# Mutating a minibinder against a bacterial metallopeptidase family protein

The target was a metallopeptidase family protein from bacteria.

Target sequence: MARADFQEILRQALDDLPELFRQALENVAVVVEDWPPDWLLDELEIPPDETLYGFYHGVPLPERSVSLTGNLPDKISIYRGPLVEDFPDPVELRRQIRVTLLHEIGHYFGMDEEDLGRIGYE

Starting binder: HNNHHFEYEPKKLKLNRAEIAALRAEINRLAAELEEEIAEFEREWDSLSREERNRRAKELFKKFFKIELKIIDLEQAKELLAAREAAQ

The predicted pose of the binder on its target:
């Protein structure tokens, strides 16, 4: 899948969000990157035979303070390389891109992996 | 490590008529259920003030995400059905 088609899927998914969620993400950059950087895989202790489809960089919304110091830019990275490699079927790839984006937005709103892992079961 | 929704997606395109009918019936059931869930979410959403929506943003997003996952799965199921009907 070409990068432009990948970006269009993400744009449509963002446009389809209810306004409150879209407004909450106004200062969060959603970017397509080819591969997760080695420093991030090392920090997260990702084994060499695993990968990362997306990552939310920042302080989740419920955890933000009113401190005037050290506010980092928020970014959601979606990693094209691992997704295209693992999901060669275009229908499944489109599904996985949309699910990955929603998963990372969930982190922004303060959901942990237990919360996010249970969504598909109920 | 976002693979928790990546499970048993069948990629089998050859189904007999009974299997195709069962797939179509399941899609219809899921669509009807999903319409009700969407309507319930919209009623809850519309009943809340902006302040209440902000206070409950995590909870509301979780409900929204569950609905979106079902929409995504239903879209995928419809594409599979169309491919199998075209192979007839």
């Amino acid at each position: 899948m070409a990068r432009a088609d990948f970006q269009e899927i993400l744009r449509q998914a963002l446009d389809d969000l209810p306004e409150l969620f879209r407004q909450a993400l106004e200062n969060v950059a959603v970017v397509v990157e080819d591969w997760p950087p080695d420093w991030l895989l090392d920090e997260l202790e990702i084994p060499p035979d695993e990968t990362l489809y997306g990552f939310y960089h920042g302080v989740p919304l419920p955890e933000r303070s009113v401190s005037l110091t050290g506010n980092l830019p928020d970014k959601i990275s979606i990693y094209r390389g691992p997704l295209v490699e693992d999901f060669p079927d275009p229908v499944e790839l489109r599904r996985q891109i949309r699910v990955t984006l929603l998963h990372e937005i969930g982190h922004y709103f303060g959901m942990d992996e237990e919360d996010l892992g249970r969504i598909g079961y109920e | 490590h976002n693979n928790h929704h990546f499970e048993y997606e069948p990629k089998k395109l050859k189904l007999n008529r009974a299997e195709i009918a069962a797939l179509r019936a399941e899609i219809n059931r899921l669509a009807a259920e999903l319409e009700e869930e969407i309507a319930e979410f919209e009623r809850e959403w519309d009943s809340l003030s902006r302040e209440e929506r902000n206070r409950r943003a995590k909870e509301l997003f979780k409900k929204f995400f569950k609905i979106e996952l079902k929409i995504i799965d239903l879209e995928q199921a419809k594409e599979l059905l169309a491919a199998r009907e075209a192979a007839q």

All structures here were computed models, and the binding outcomes drawn from them were predicted rather than measured.

## Round 1: Lys14Pro

The binder's Lys14 sat in a loop and had no lasting contact with the target. Proline was predicted to leave the stability of the complex about the same. It made no steady contact either, and the starting design remained the reference, the best design so far on which each variant was built.

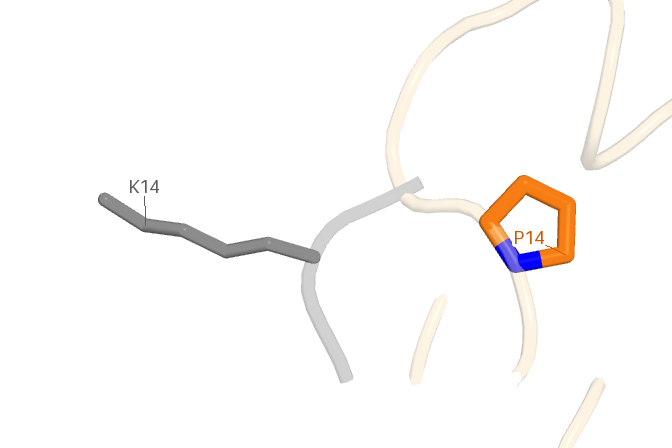
Lys14Pro with the old binder overlaid on the new pose: old side chain gray, new one orange, and no target residue (blue in close-ups) near enough to draw. The close-ups each come from a single predicted structure, whose polar contacts are dashed; the text goes by what most predictions agree on, which may be fewer bonds.

## Round 2: Glu33Lys + Gln76Asn

Glu33, in the binder's first helix, had no steady partner, while Gln76, in the second, touched target Val91 and hydrogen-bonded to Glu92. Predicted stability barely moved. The shorter Asn76 kept Val91 but lost the hydrogen bond, suggesting that this bond contributed little.

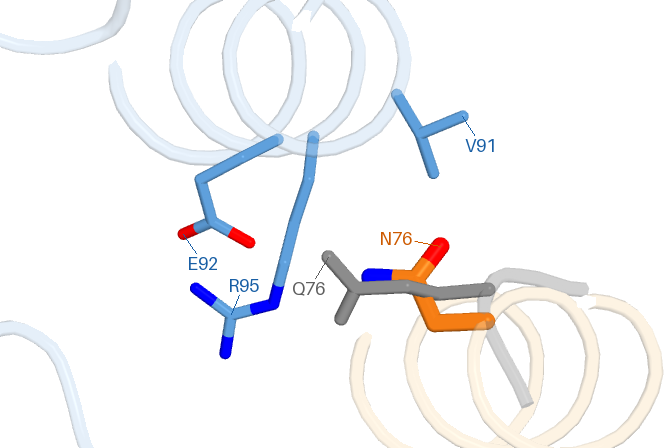
Gln76Asn beside target Val91, Glu92 and Arg95.

## Round 3: Arg50Gln + Asn54Tyr

Early in the binder's second helix, Arg50 hydrogen-bonded to target Gln23 and Asn54 grazed target Leu20. The pair was predicted neither to stabilize nor to destabilize the complex. Gln50 lost the bond while Tyr54 settled against Leu20, so the effects may have canceled or both been small.

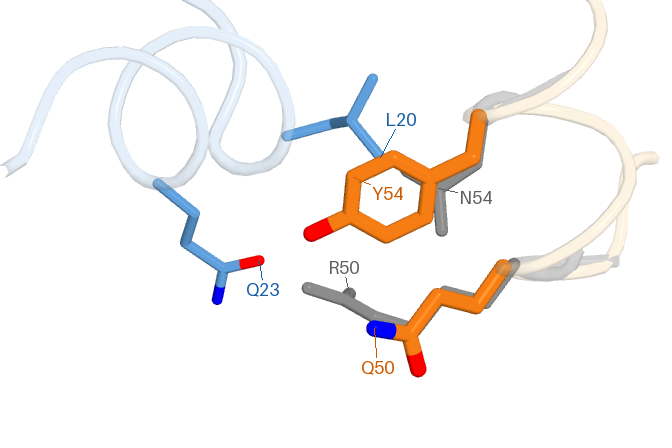
Arg50Gln + Asn54Tyr with target Leu20 and Gln23.

## Round 4: His4Ser + His5Lys

In the binder's N-terminal loop, His4 brushed target His103 and His5 had no regular partner. The prediction was essentially unchanged. Neither replacement engaged the target, and there had probably been little to lose.

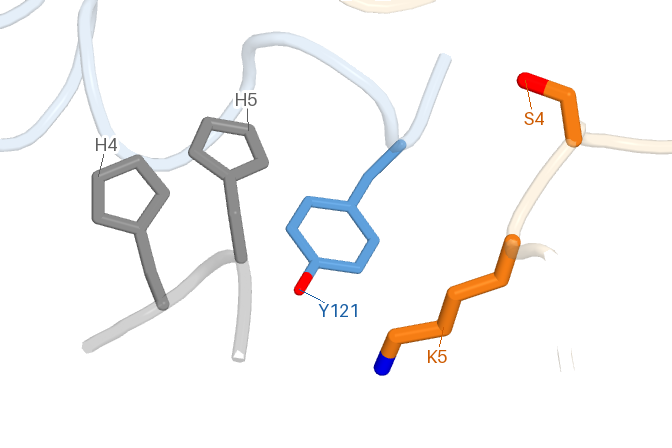
His4Ser + His5Lys near target Tyr121, with the old binder overlaid on the new pose.

## Round 5: Phe61Gln

Phe61, midway along the binder's second helix, nestled among target Phe21, Leu102, Ile105, Gly106 and Phe109. Glutamine was predicted to destabilize the complex severely, and the variant could not be placed reliably. A polar amide was probably a poor match for such a hydrophobic patch.

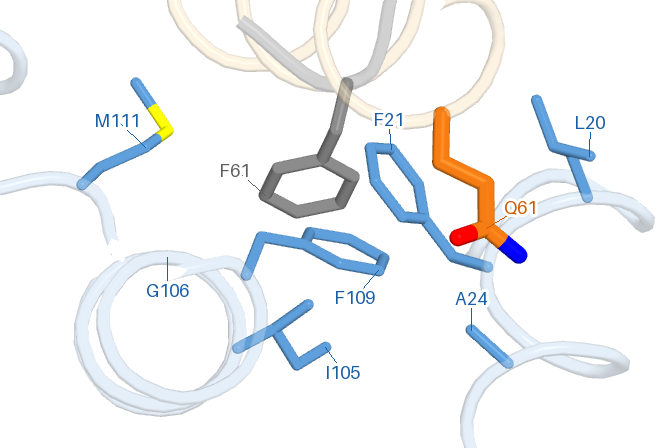
Phe61Gln with target residues including Phe21, Ile105, Phe109 and Met111.

## Round 6: Arg53Gln

Arg53, on the binder's second helix, only skimmed target Leu20. The mutation made no appreciable difference to predicted stability. Gln53 rested more fully on Leu20, apparently too small a gain to matter.

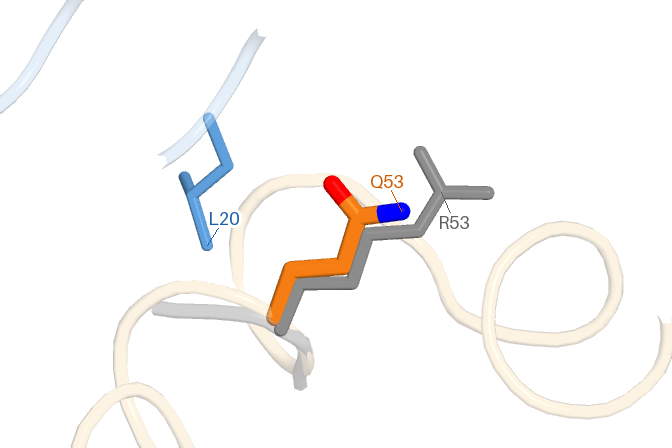
Arg53Gln next to target Leu20.

## Round 7: Glu79Arg

Late in the binder's second helix, Glu79 touched target Val91 and formed a salt bridge with Arg94. Reversing its charge was predicted to destabilize the complex. Arg79 still reached Val91 but placed a positive charge beside Arg94, likely turning attraction into repulsion.

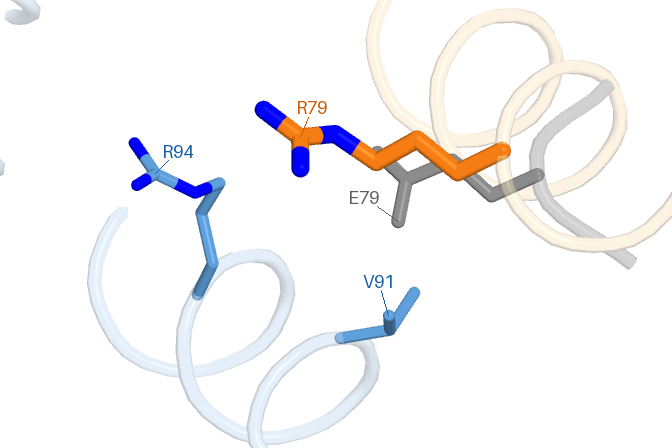
Glu79Arg with target Val91 and Arg94.

## Round 8: Phe6Ala

The binder's loop residue Phe6 made glancing contact with target Glu92 and Gln96. Removing its ring left predicted stability about level. Ala6 grazed target Tyr53, and binder Tyr8 picked up target Phe87, hinting that the loop could rearrange at little cost.

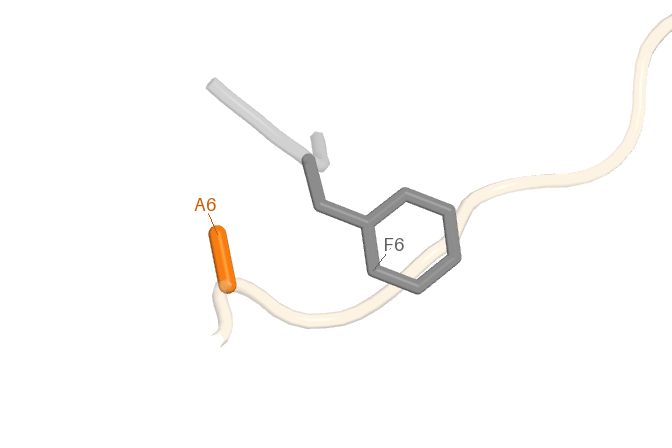
Phe6Ala with the old binder overlaid on the new pose and no target residue near enough to draw.

## Round 9: Phe65Leu

Phe65, in the binder's second helix, lay against target Leu102, His103, Leu116 and Ile119. Leucine was predicted to destabilize the complex. It kept Leu102 and Ile119 and added Met111, but no longer reached His103 or Leu116, and binder Phe61 lost target Leu102. The larger ring probably filled this surface better.

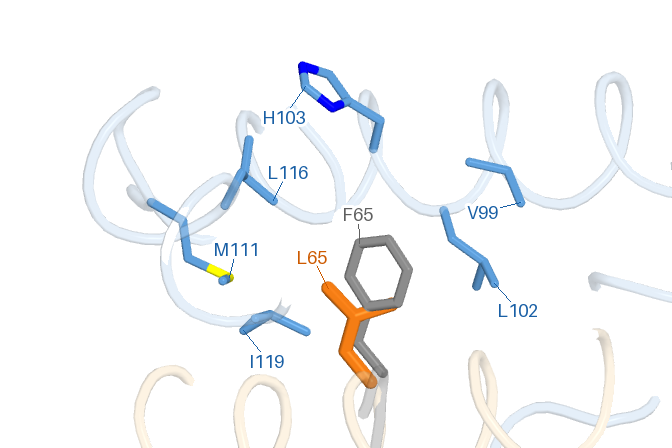
Phe65Leu among target residues including Leu102, His103, Leu116 and Ile119.

## Round 10: Phe61Leu

The binder's Phe61 occupied the patch formed by target Phe21, Leu102, Ile105, Gly106 and Phe109. Leucine was predicted to stabilize the complex, and this variant replaced the starting design as the reference.

The binder shifted, with Leu61 touching target Phe21, Phe109 and Met111. Binder Phe65 took over target Ile105 and Gly106 while leaving His103. Unlike glutamine, leucine kept the position hydrophobic, and its shape may have let the helix settle more favorably.

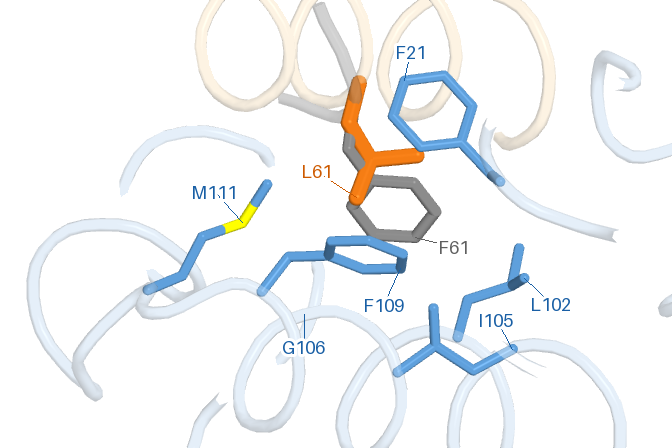
Phe61Leu with target Phe21, Leu102, Ile105, Gly106, Phe109 and Met111.

## Round 11: His1Tyr + Leu60Ile

His1, at the binder's N-terminus, lightly touched target Ile46, Glu50 and Glu113, while Leu60 in the second helix brushed target Phe21. Together, the mutations were predicted to destabilize the complex.

In a shifted pose, Tyr1 met target Leu44 and Phe55, and Ile60 leaned on Phe21. However, binder Trp45 lost target Pro18 and Phe21, and binder Arg50 lost its hydrogen bond to target Gln23. The losses may have outweighed the gains, though neither mutation could be blamed alone.

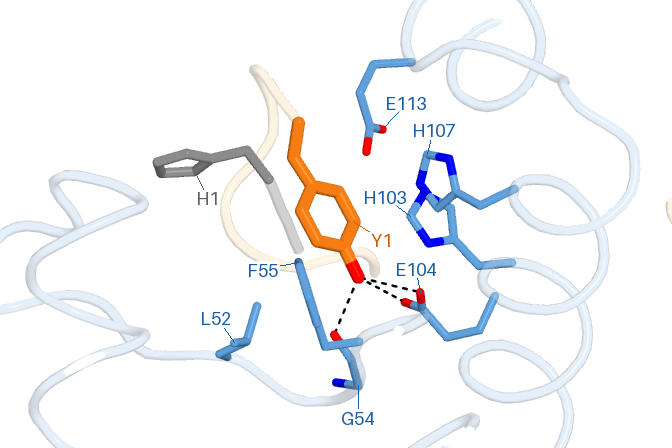
His1Tyr with target residues including Phe55, His103, His107 and Glu113.

## Round 12: Leu61Tyr + Ile72Val

On the binder's second helix, Leu61 contacted target Phe21, Phe109 and Met111, and Ile72 lay against target Arg95 and Arg98. The pair was predicted to stabilize the complex, and both mutations entered the reference.

Tyr61 kept leucine's partners, added target Ile105 and Gly106, and hydrogen-bonded to the backbone of Leu102. Val72 retained only Arg95. As the pose moved, binder His5 and Tyr8 gained contacts, while Trp45 left the target. Tyrosine plausibly suited the patch by combining a hydrophobic ring with a hydroxyl that found a partner, but its effect was not separated from that of Val72.

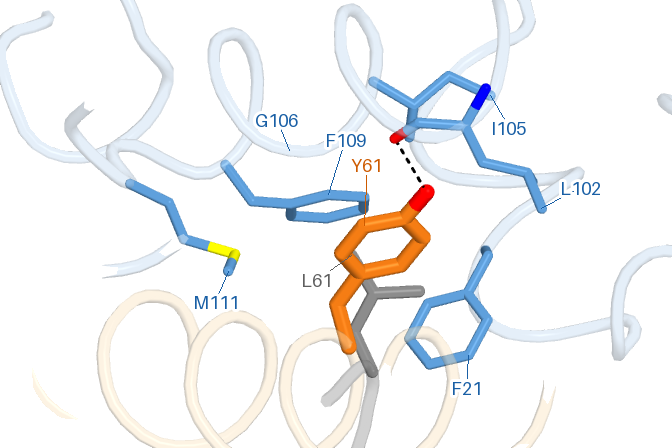
Leu61Tyr with target Phe21, Leu102, Ile105, Gly106, Phe109 and Met111.

## Round 13: Glu68Phe

Glu68, in the binder's second helix, formed a salt bridge with target Arg98 and touched Leu102. Phenylalanine was predicted to destabilize the complex greatly. The ring lay instead against target Leu17, Pro18 and Phe21, and the binder moved. Losing the charge pair, together with the ring's preference for hydrophobic neighbors, may have favored a poorer arrangement.

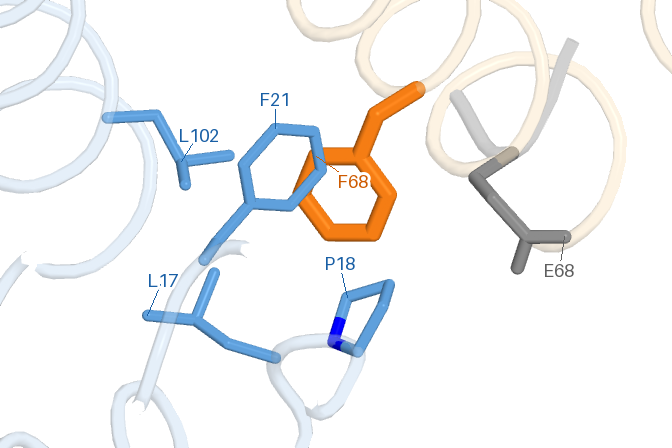
Glu68Phe with target Leu17, Pro18, Phe21 and Leu102, the old binder overlaid on the new pose.

## Round 14: Lys62His

Lys62, also in the binder's second helix, rested on target Met111 and Ile119. According to the prediction, histidine destabilized the complex. His62 had the same partners, so local contacts did not explain the result. The pose did shift, restoring binder Trp45 to the interface at the expense of contacts from His5 and Tyr8.

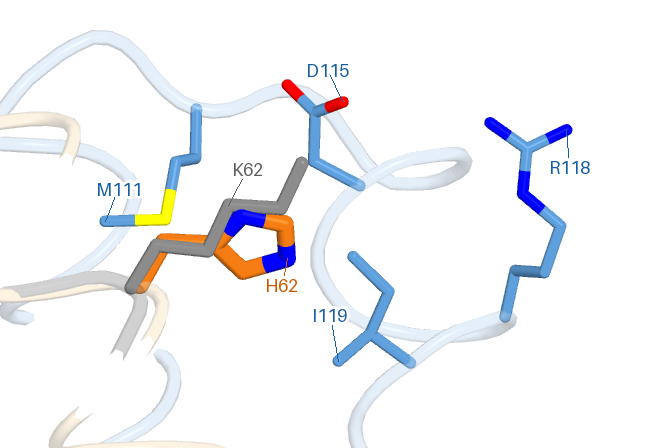
Lys62His with target Met111, Asp115, Arg118 and Ile119.

## Round 15: Tyr61Gln + Gln76Ser

The binder's Tyr61 filled the hydrophobic patch and bonded to the backbone of target Leu102, while Gln76 now hydrogen-bonded to target Arg95. The combination was predicted to destabilize the complex sharply, and no trustworthy pose emerged. Gln61 was the likelier cause, given round 5, although Ser76 could have contributed.

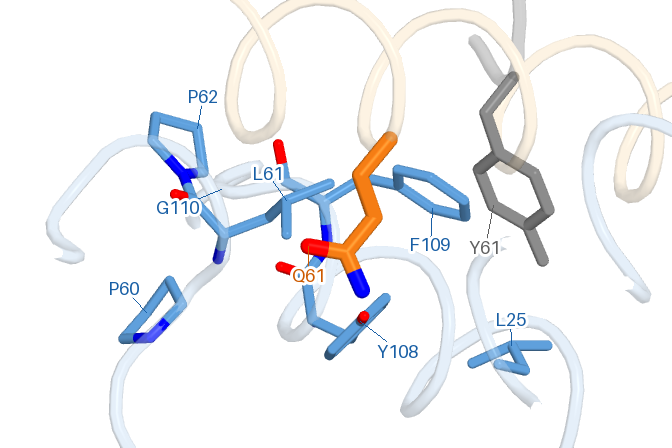
Tyr61Gln overlaid on the earlier design's pose, with target residues including Leu25, Tyr108 and Phe109.

## Round 16: Asn3Gln + Glu42Asp

The binder's loop residue Asn3 skimmed target His103, His107 and Glu113, and Glu42 in the first helix just reached target Leu20. These mutations were predicted to destabilize the complex by a wide margin. Neither new residue held a contact, and in the altered pose binder His5 and Tyr8 lost partners while Trp45 regained some. The contacts offered no clear explanation for so large an effect from such conservative changes.

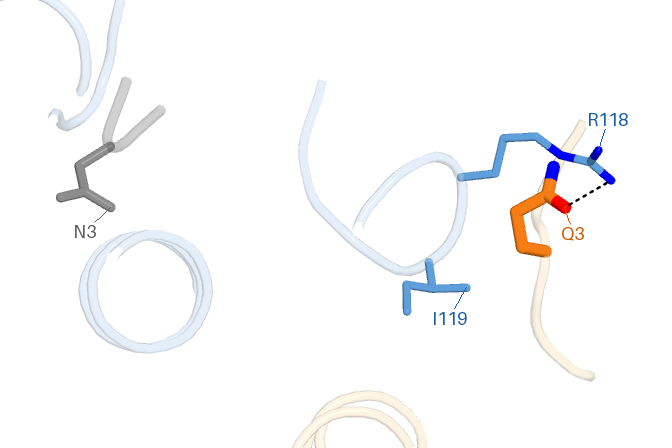
Asn3Gln near target Arg118 and Ile119, with the old binder overlaid on the new pose.

## The final design and what the target favors

The best design came from round 12 and differed from the start by Phe61Tyr + Ile72Val. It was predicted to form a far more stable complex than the starting binder, with a confidently modeled interface.

Final binder: HNNHHFEYEPKKLKLNRAEIAALRAEINRLAAELEEEIAEFEREWDSLSREERNRRAKELYKKFFKIELKIVDLEQAKELLAAREAAQ

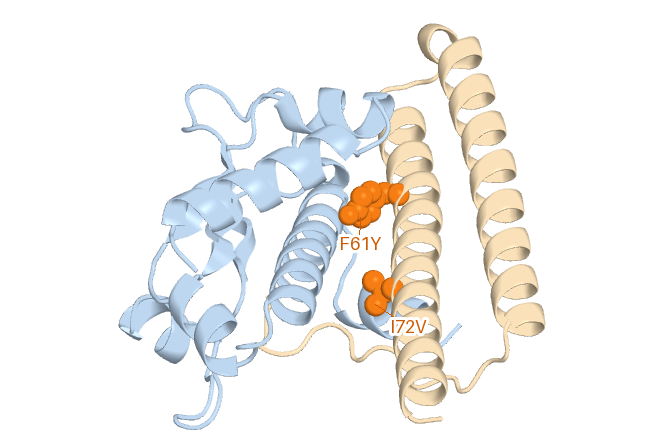
The final complex, with the target pale blue, the binder pale orange and the side chains that differ from the start as orange spheres.

The predictions favored a hydrophobic face on the binder's second helix. Position 61 needed a largely nonpolar side chain against target Phe21 and Phe109: leucine improved on phenylalanine, and tyrosine, paired with Val72, did best. At position 65, phenylalanine was preferred to leucine against target Leu102, Leu116 and Ile119. Binder Ile38, Phe64 and Leu69 extended the modeled hydrophobic interface but were never varied.

Farther along the helix, the predictions favored glutamate at binder positions 68 and 79, facing target Arg98 and Arg95 in the final model. They argued against glutamine at 61, histidine at 62, phenylalanine at 68 and arginine at 79. They also favored leaving the edges of the interface alone, since mutations there brought no gain and sometimes came with a shifted pose and a less stable predicted complex.